# Side-chain choices in a minibinder for an Acinetobacter esterase

How can a small helical protein grip a surface where charged side chains lie among aromatic rings and exposed loop backbone? That is the problem posed by this site on an SGNH hydrolase-type esterase domain-containing protein from Acinetobacter.

Target sequence: MTKNIRYVALGGCNTIGEVNNMGCAYPEQIAESMGWSLENYGYTMCSTREGMQFFDLKNCKDADVLSIQYGGVDSWLTFKGSPFVLYYPDSPFRKFFRKIVKKIKKIARKFKWHKLVGSINVVPKDEYRKNLQYMLSKSQAKIILLIDTYPNRDMTREKRIMEYNEILEELSDNKRIFHVKNYEILKKDMKKNYDDSTHLSKQGQNIIAGECLDKIKSMTSI

Starting 65-residue binder: SKMRNYLKRALDPRYSPEELNSLSDDELIRKVHIVIKELYGDDDFDEDKFEKFREQVYKNFAGMD

Predicted complex (target, then binder):
């Protein structure tokens, strides 16, 4: 009914639709189905730390509808004391330093340094919750979708990802803030739902969009 | 255009509005492709892979018009 509903999508690579679904990922599908104006702020390798920065920089508090999909990077295991470089806003210095940090982390994983110095999540669960609460408390959106972190081919991550997804359920109220559960559905056929170990196929994107639309339509009288 | 706005938004954290406004659609698509490869640590540019990416982007937005 209302024209010019502003839908903002925050997330990572699968939110922007890398690489085969750019322009037709789940946020675009939702916006087309509902007739909403979309601002897709999906960016590669983003955690909730970057999410808070984009939330402020792009004035996402004024969005009428907000979807948030972070957790893949947040839940990633790294070694204690590993370097961290803020991903955005970008600069030549950050690009250079980020390459060095990625090389150090690749070498650390290859030689399993975490067994020597211990391991932690990139964004620990308490910080993940606080970062989401920041955005939720400031958002004026009437509909907020908290979207599951998707399964990864590396099944050693499953327990940790599910623990982060539990935080989404804890933050949902089923009145304004909805947990969109897609983990188990995507897991049922990862061969068809993924183009590689991490990036969703068109079928995987359609599943997320459908689950989001089901939540949206179940609560609206349009 | 809807595609042009999308491409500029995807590049927005890395490039100034002045630079982005000066680029053609194909140049914008090329920059997106390069940014993705850089973030995954793949600095080797392959023109054939770029052309496939470019074609896929145009197909995706043709379905959205």
């Amino acid at each position: 009914m209302t024209k010019n509903i502003r839908y903002v999508a925050l997330g990572g690579c699968n939110t922007i639709g890398e690489v085969n679904n750019m322009g037709c990922a789940y946020p675009e599908q939702i916006a087309e189905s509902m007739g909403w104006s979309l601002e897709n702020y999906g960016y590669t390798m983003c955690s909730t730390r970057e999410g808070m920065q984009f939330f402020d920089l792009k004035n996402c508090k004024d969005a009428d509808v907000l979807s948030i999909q972070y957790g893949g990077v947040d839940s990633w295991l790294t070694f204690k004391g590993s370097p961290f470089v803020l991903y955005y806003p970008d600069s030549p210095f950050r690009k250079f330093f980020r390459k060095i940090v990625k090389k150090i982390k690749k070498i650390a994983r290859k030689f399993k340094w975490h067994k020597l110095v211990g391991s932690i999540n990139v964004v620990p669960k308490d910080e993940y919750r606080k970062n989401l609460q920041y955005m939720l408390s400031k958002s004026q959106a009437k509909i907020i979708l908290l979207i599951d972190t998707y399964p990864n081919r590396d099944m050693t991550r499953e327990k940790r990802i599910m623990e982060y997804n539990e935080i989404l359920e804890e933050l949902s109220d089923n009145k304004r803030i909805f947990h969109v559960k897609n983990y188990e559905i995507l897991k049922k056929d990862m061969k068809k739902n993924y183009d590689d170990s991490t990036h969703l196929s068109k079928q995987g994107q359609n599943i997320i969009a459908g689950e989001c639309l089901d939540k949206i339509k179940s609560m609206t009288s349009i | 255009s809807k595609m042009r706005n999308y491409l500029k938004r995807a590049l927005d954290p890395r490039y100034s509005p002045e630079e982005l406004n000066s680029l053609s659609d194909d140049e914008l698509i090329r920059k997106v492709h390069i940014v993705i490869k850089e973030l995954y640590g793949d600095d080797d540019f392959d023109e054939d892979k770029f052309e496939k990416f470019r074609e896929q982007v145009y197909k995706n937005f043709a379905g959205m018009d």

All structures and binding effects here come from computation, not measurement. Each candidate is built from and compared with the reference, the best design so far.

## Y6Q/R9Y/R14K/I36A

Problem: What follows from editing helix 1 twice, the next loop and helix 3 together?

Solution: The set is predicted to be severely damaging, leaving no reliable pose. In the reference, binder Tyr6 hydrogen-bonds to the backbone of target Ile16 and Gly23, and Arg9 lies along target Glu39, Asn40 and Tyr41. Binder Arg14 pairs with target Asp90, while Ile36 covers target Glu18, Val19 and Met22. No single edit can be blamed.

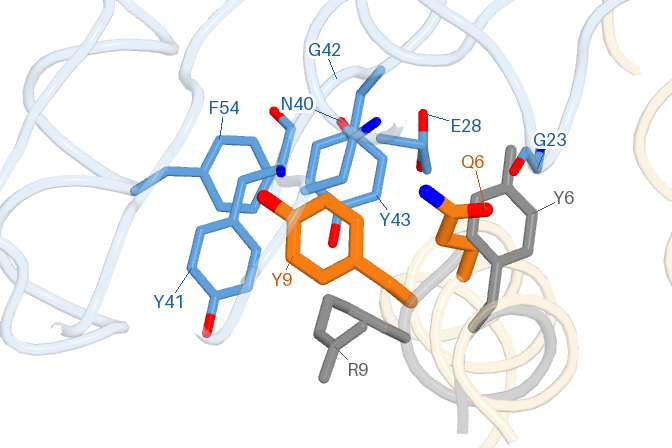
Y6Q/R9Y overlaid on the earlier pose near target Gly23 and Tyr41, with old side chains gray, new ones orange and target residues blue. In every panel, a dashed line is a polar contact in that particular model; the text counts only contacts that most of the models share.

## R9D

Problem: How does aspartate fare at binder position 9, in helix 1?

Solution: Severe damage is predicted, with no dependable placement of the binder. Aspartate probably lacks arginine's reach along the target strand, and its negative charge may repel target Glu39.

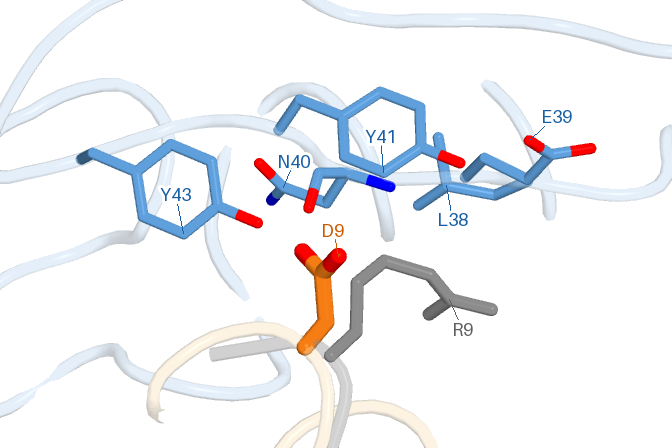
R9D overlaid on the earlier pose beside target Glu39, Asn40 and Tyr41.

## R9A/P13I/Y15W/E38V

Problem: What if hydrophobic residues enter helix 1, the following loop and helix 3?

Solution: This candidate is predicted to be very damaging, and its pose is uncertain. Besides Arg9, it removes binder Pro13, which nestles against target Tyr43, Phe54 and Tyr88. Binder Tyr15 and Glu38 make little contact, so the first two edits are likelier causes.

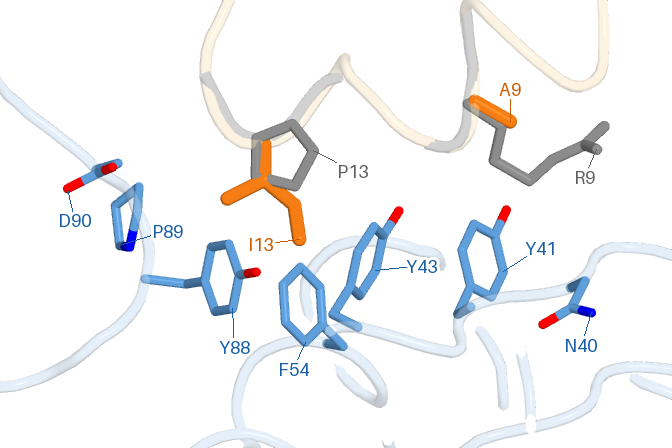
P13I/R9A overlaid on the earlier pose near target Tyr41, Tyr43, Phe54 and Tyr88.

## L39I

Problem: Does moving a side-chain branch in helix 3 matter?

Solution: The edit is predicted to be tolerated, with essentially no change, so the reference stays. Binder Leu39 touches target Thr44 and Tyr87; isoleucine adds Met45, Tyr88 and a backbone hydrogen bond to Lys102. Binder Glu38 gains a salt bridge to target Lys95, while Tyr40 stops resting against target His199. More contacts need not mean a better design.

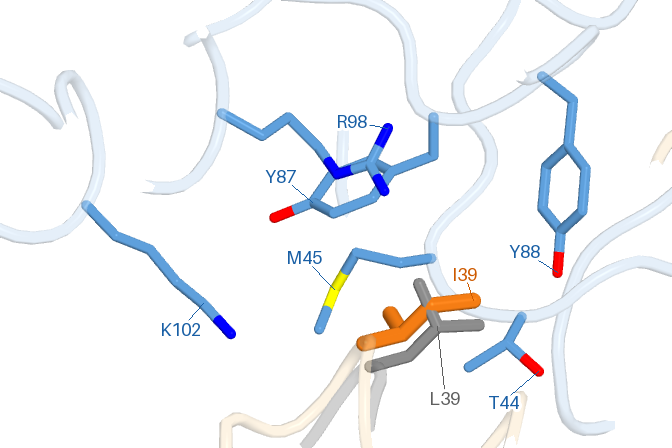
L39I among target Thr44, Met45, Tyr87 and Tyr88.

## M64K

Problem: What does a positive charge do in the binder's C-terminal loop?

Solution: Lysine is predicted to be advantageous, and this candidate becomes the reference. Binder Met64 only grazes target Gly23 and Glu32. Lys64 hydrogen-bonds to the Gly23 backbone and forms a salt bridge with Glu32, apparently satisfying polar groups that methionine cannot.

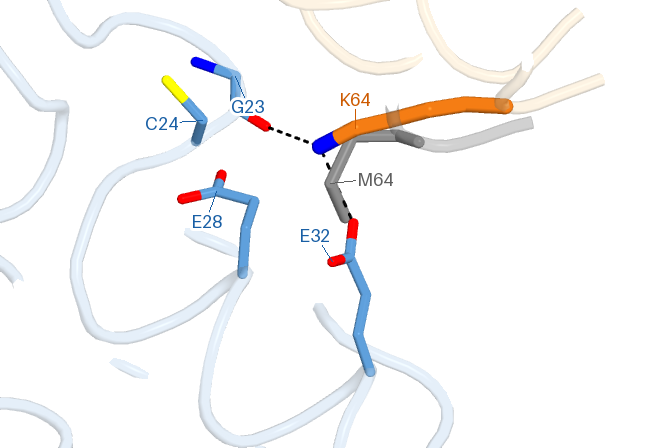
M64K near target Gly23 and Glu32.

## Y6N/L39H

Problem: How do asparagine in helix 1 and histidine in helix 3 fare?

Solution: The pair is predicted to be damaging. Binder His39 gains a hydrogen bond to target Tyr88, but Asn6 loses tyrosine's bonds to the backbone of target Ile16 and Gly23, probably because it is too short. Binder Tyr40 also loses its bond to target Glu18. Neither edit is isolated.

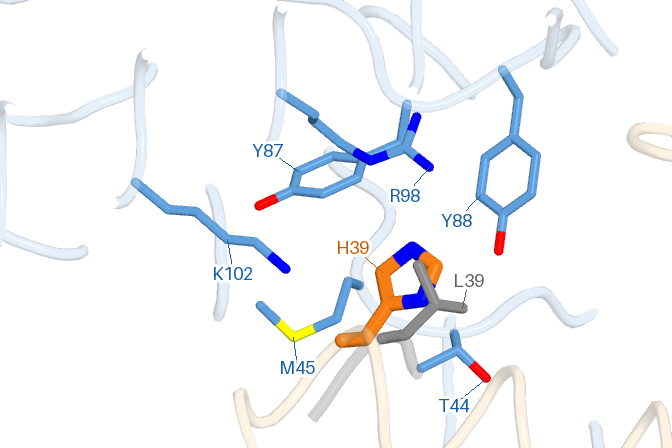
L39H beside target Thr44, Tyr87 and Tyr88.

## Y40M/F53L/Q56E/F61W

Problem: What happens when one edit in helix 3 joins three in helix 4?

Solution: The prediction is heavily damaging, without a trustworthy pose. Methionine cannot reproduce binder Tyr40's hydrogen bonds to target Glu18 and His199. Binder Phe53, Gln56 and Phe61 line the target loop from Val19 to Gly23, so reshaping all three may also spoil the fit.

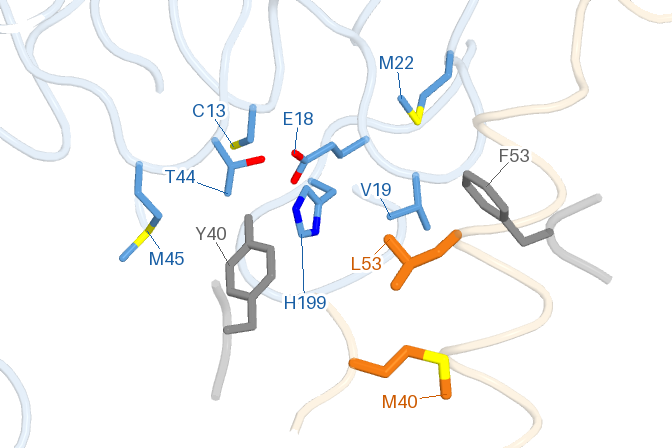
Y40M/F53L overlaid on the earlier pose near target Glu18, Met22 and His199.

## Y6K/R14K/V32Y/N60L

Problem: What comes of two lysines, plus tyrosine in helix 3 and leucine in helix 4?

Solution: Together they are predicted to be severely damaging, and no pose is convincing. Binder Tyr6's ring is gone, and leucine cannot replace Asn60's hydrogen bonds to the backbone of target Asn20 and Met22. Binder Tyr32 might crowd target Met22, while Lys14 shortens the reach to target Asp90. These effects cannot be separated.

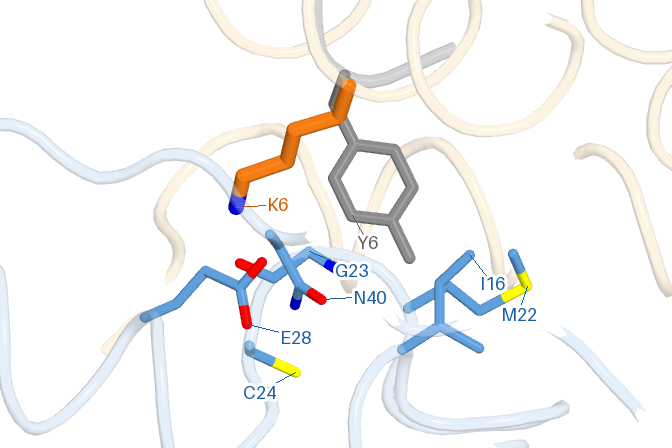
Y6K overlaid on the earlier pose near target Ile16, Met22 and Gly23.

## R9F/P13I

Problem: Can bulky hydrophobic residues serve at the end of helix 1 and in the adjoining loop?

Solution: A strongly damaging effect is predicted, with the binder's placement in doubt. Phenylalanine lacks binder Arg9's charge and flexibility beside target Glu39. Isoleucine lacks Pro13's ring, which probably holds the binder loop against the target's aromatic cluster. Either could be responsible.

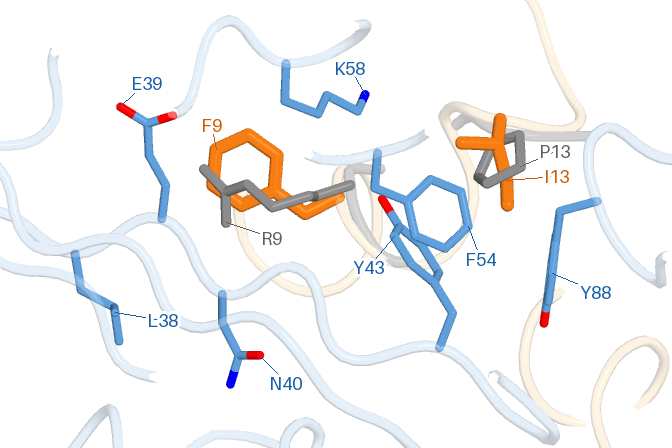
P13I/R9F near target Glu39, Tyr43, Phe54 and Tyr88.

## R14N/I36Q/Y40R/K64R

Problem: What results from polar replacements in two loops and helix 3?

Solution: The combination is predicted to be advantageous and becomes the reference. Binder Arg40 trades tyrosine's hydrogen bonds for a salt bridge with target Glu18. Binder Gln36 still touches target Glu18 and Met22, and Arg64 preserves lysine's bonds. Binder Asn14 gives up the salt bridge to target Asp90 but removes a positive charge near target Arg98. Better charge matching may explain the gain, though no edit earns individual credit.

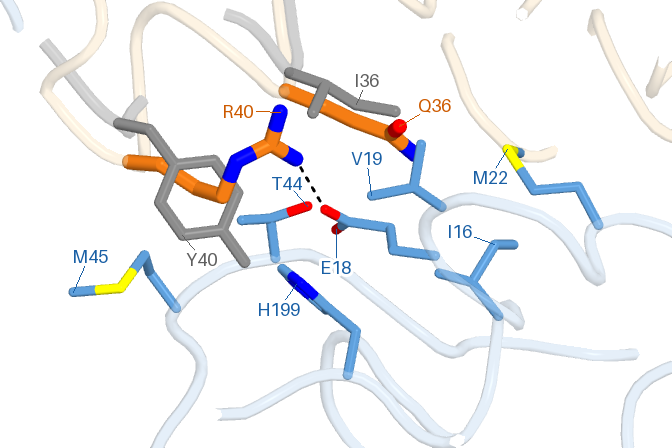
Y40R/I36Q near target Glu18, Val19 and Met22.

## P13G/N14Y/R40D/Q56R

Problem: How do two neighbouring loop edits fare alongside charge changes in helices 3 and 4?

Solution: They are predicted to be highly damaging, yielding no credible pose. Glycine removes binder Pro13's ring, and Asp40 puts a negative charge where arginine pairs with target Glu18. Both are plausible causes, obscuring any effect of binder Tyr14 near target Asp90 or Arg56 near target Asn20.

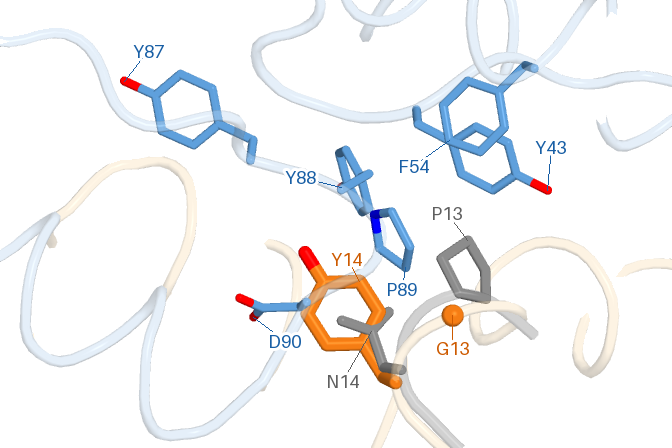
P13G/N14Y overlaid on the earlier pose near target Tyr43, Tyr88 and Asp90.

## H33F

Problem: What does swapping histidine for phenylalanine do in helix 3?

Solution: The swap is predicted to be damaging. Neither residue steadily touches the target, and binder Arg9 even gains a hydrogen bond to the backbone of target Asn40. The contacts do not explain this result.

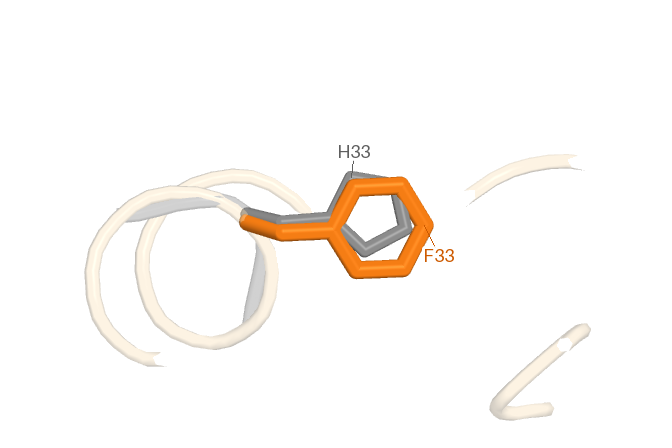
H33F with the old binder overlaid on the new pose and no target residue close enough to draw.

## N14W/L39M

Problem: How do tryptophan in the loop after helix 1 and methionine in helix 3 perform?

Solution: An advantageous effect is predicted, and both edits enter the reference. Binder Asn14 only brushes target Tyr88 and Asp90, whereas Trp14 lies against both and hydrogen-bonds to Asp90. Binder Met39 keeps leucine's contacts with target Thr44, Tyr87 and Tyr88 and also reaches Arg98. Fuller coverage of this patch probably helps, although the two contributions are unresolved.

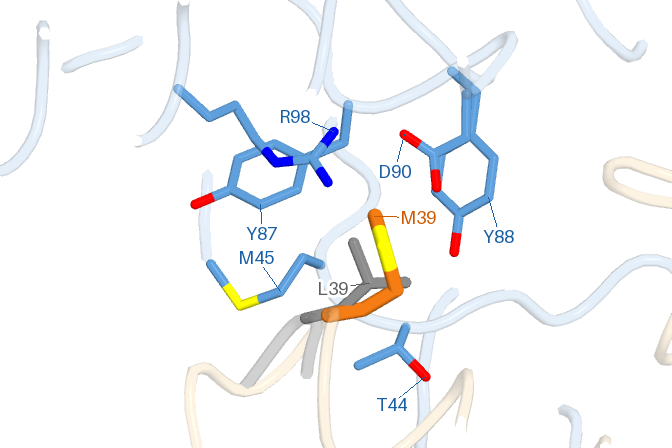
L39M among target Thr44, Tyr87, Tyr88 and Arg98.

## Q36I/F61Y

Problem: What if isoleucine returns to helix 3 while helix 4 gains a hydroxyl?

Solution: The pair is predicted to be severely damaging. Yet binder position 36 still touches target Glu18 and Met22, position 61 still meets target Gly23, and binder Arg40 gains a hydrogen bond to target His199. These contacts leave the large drop unexplained.

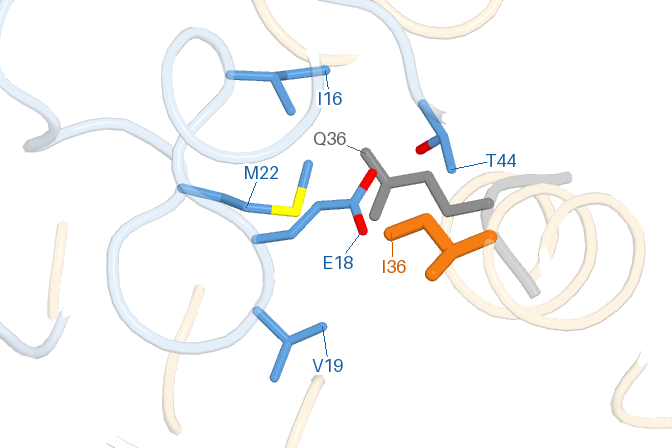
Q36I near target Glu18, Val19 and Met22.

## R9H/R64W

Problem: Can rings replace the arginines in helix 1 and the C-terminal loop?

Solution: Replacing both is predicted to be damaging. Binder His9 retains contact with target Tyr41 and bonds to the Asn40 backbone, but no longer touches Glu39. Binder Trp64 rests against target Glu28, forfeiting the bonds to Gly23 and Glu32. That loss is a likely contributor, given the earlier benefit of lysine here.

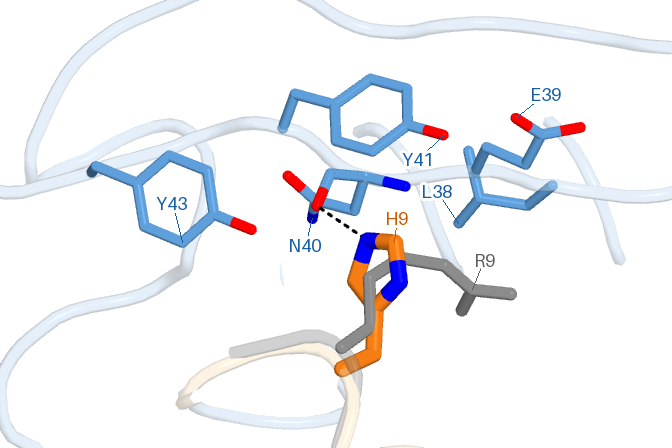
R9H beside target Glu39, Asn40 and Tyr41.

## The final design

The best design is the N14W/L39M candidate. It differs from the start by R14W/I36Q/L39M/Y40R/M64R and is predicted to be far better, with a confidently modelled interface.

Final sequence: SKMRNYLKRALDPWYSPEELNSLSDDELIRKVHIVQKEMRGDDDFDEDKFEKFREQVYKNFAGRD

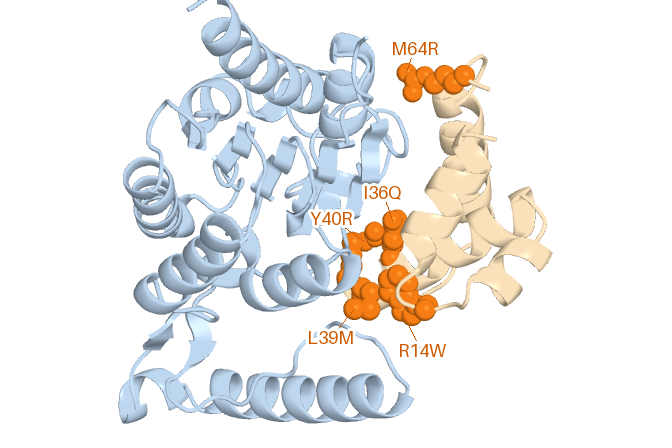
The final complex, with the target pale blue, the binder pale orange and side chains that differ from the start as orange spheres.

## What this target wants

The predictions favor long, positive binder side chains near the target's acidic groups: Arg9 beside Glu39, Arg40 paired with Glu18, and lysine or arginine at position 64 paired with Glu32. Single edits support this at positions 9 and 64.

Along the target loop from Ile16 to Cys24, they favor keeping binder Tyr6 and Asn60 as hydrogen-bond partners for the backbone, with Gln36, Phe53, Gln56 and Phe61 alongside. Around target Tyr88, they favor compact Pro13, broad Trp14 and a flexible hydrophobic residue such as Met39. Binder Asp12 and Glu38 add salt bridges to target Lys58 and Lys95. These preferences rest mostly on combined edits or modelled contacts.

The predictions argue against aspartate at binder position 9, phenylalanine at 33 and the Q36I/F61Y pair. They also counsel caution over an acid at 40 or any replacement of Tyr6 or Pro13.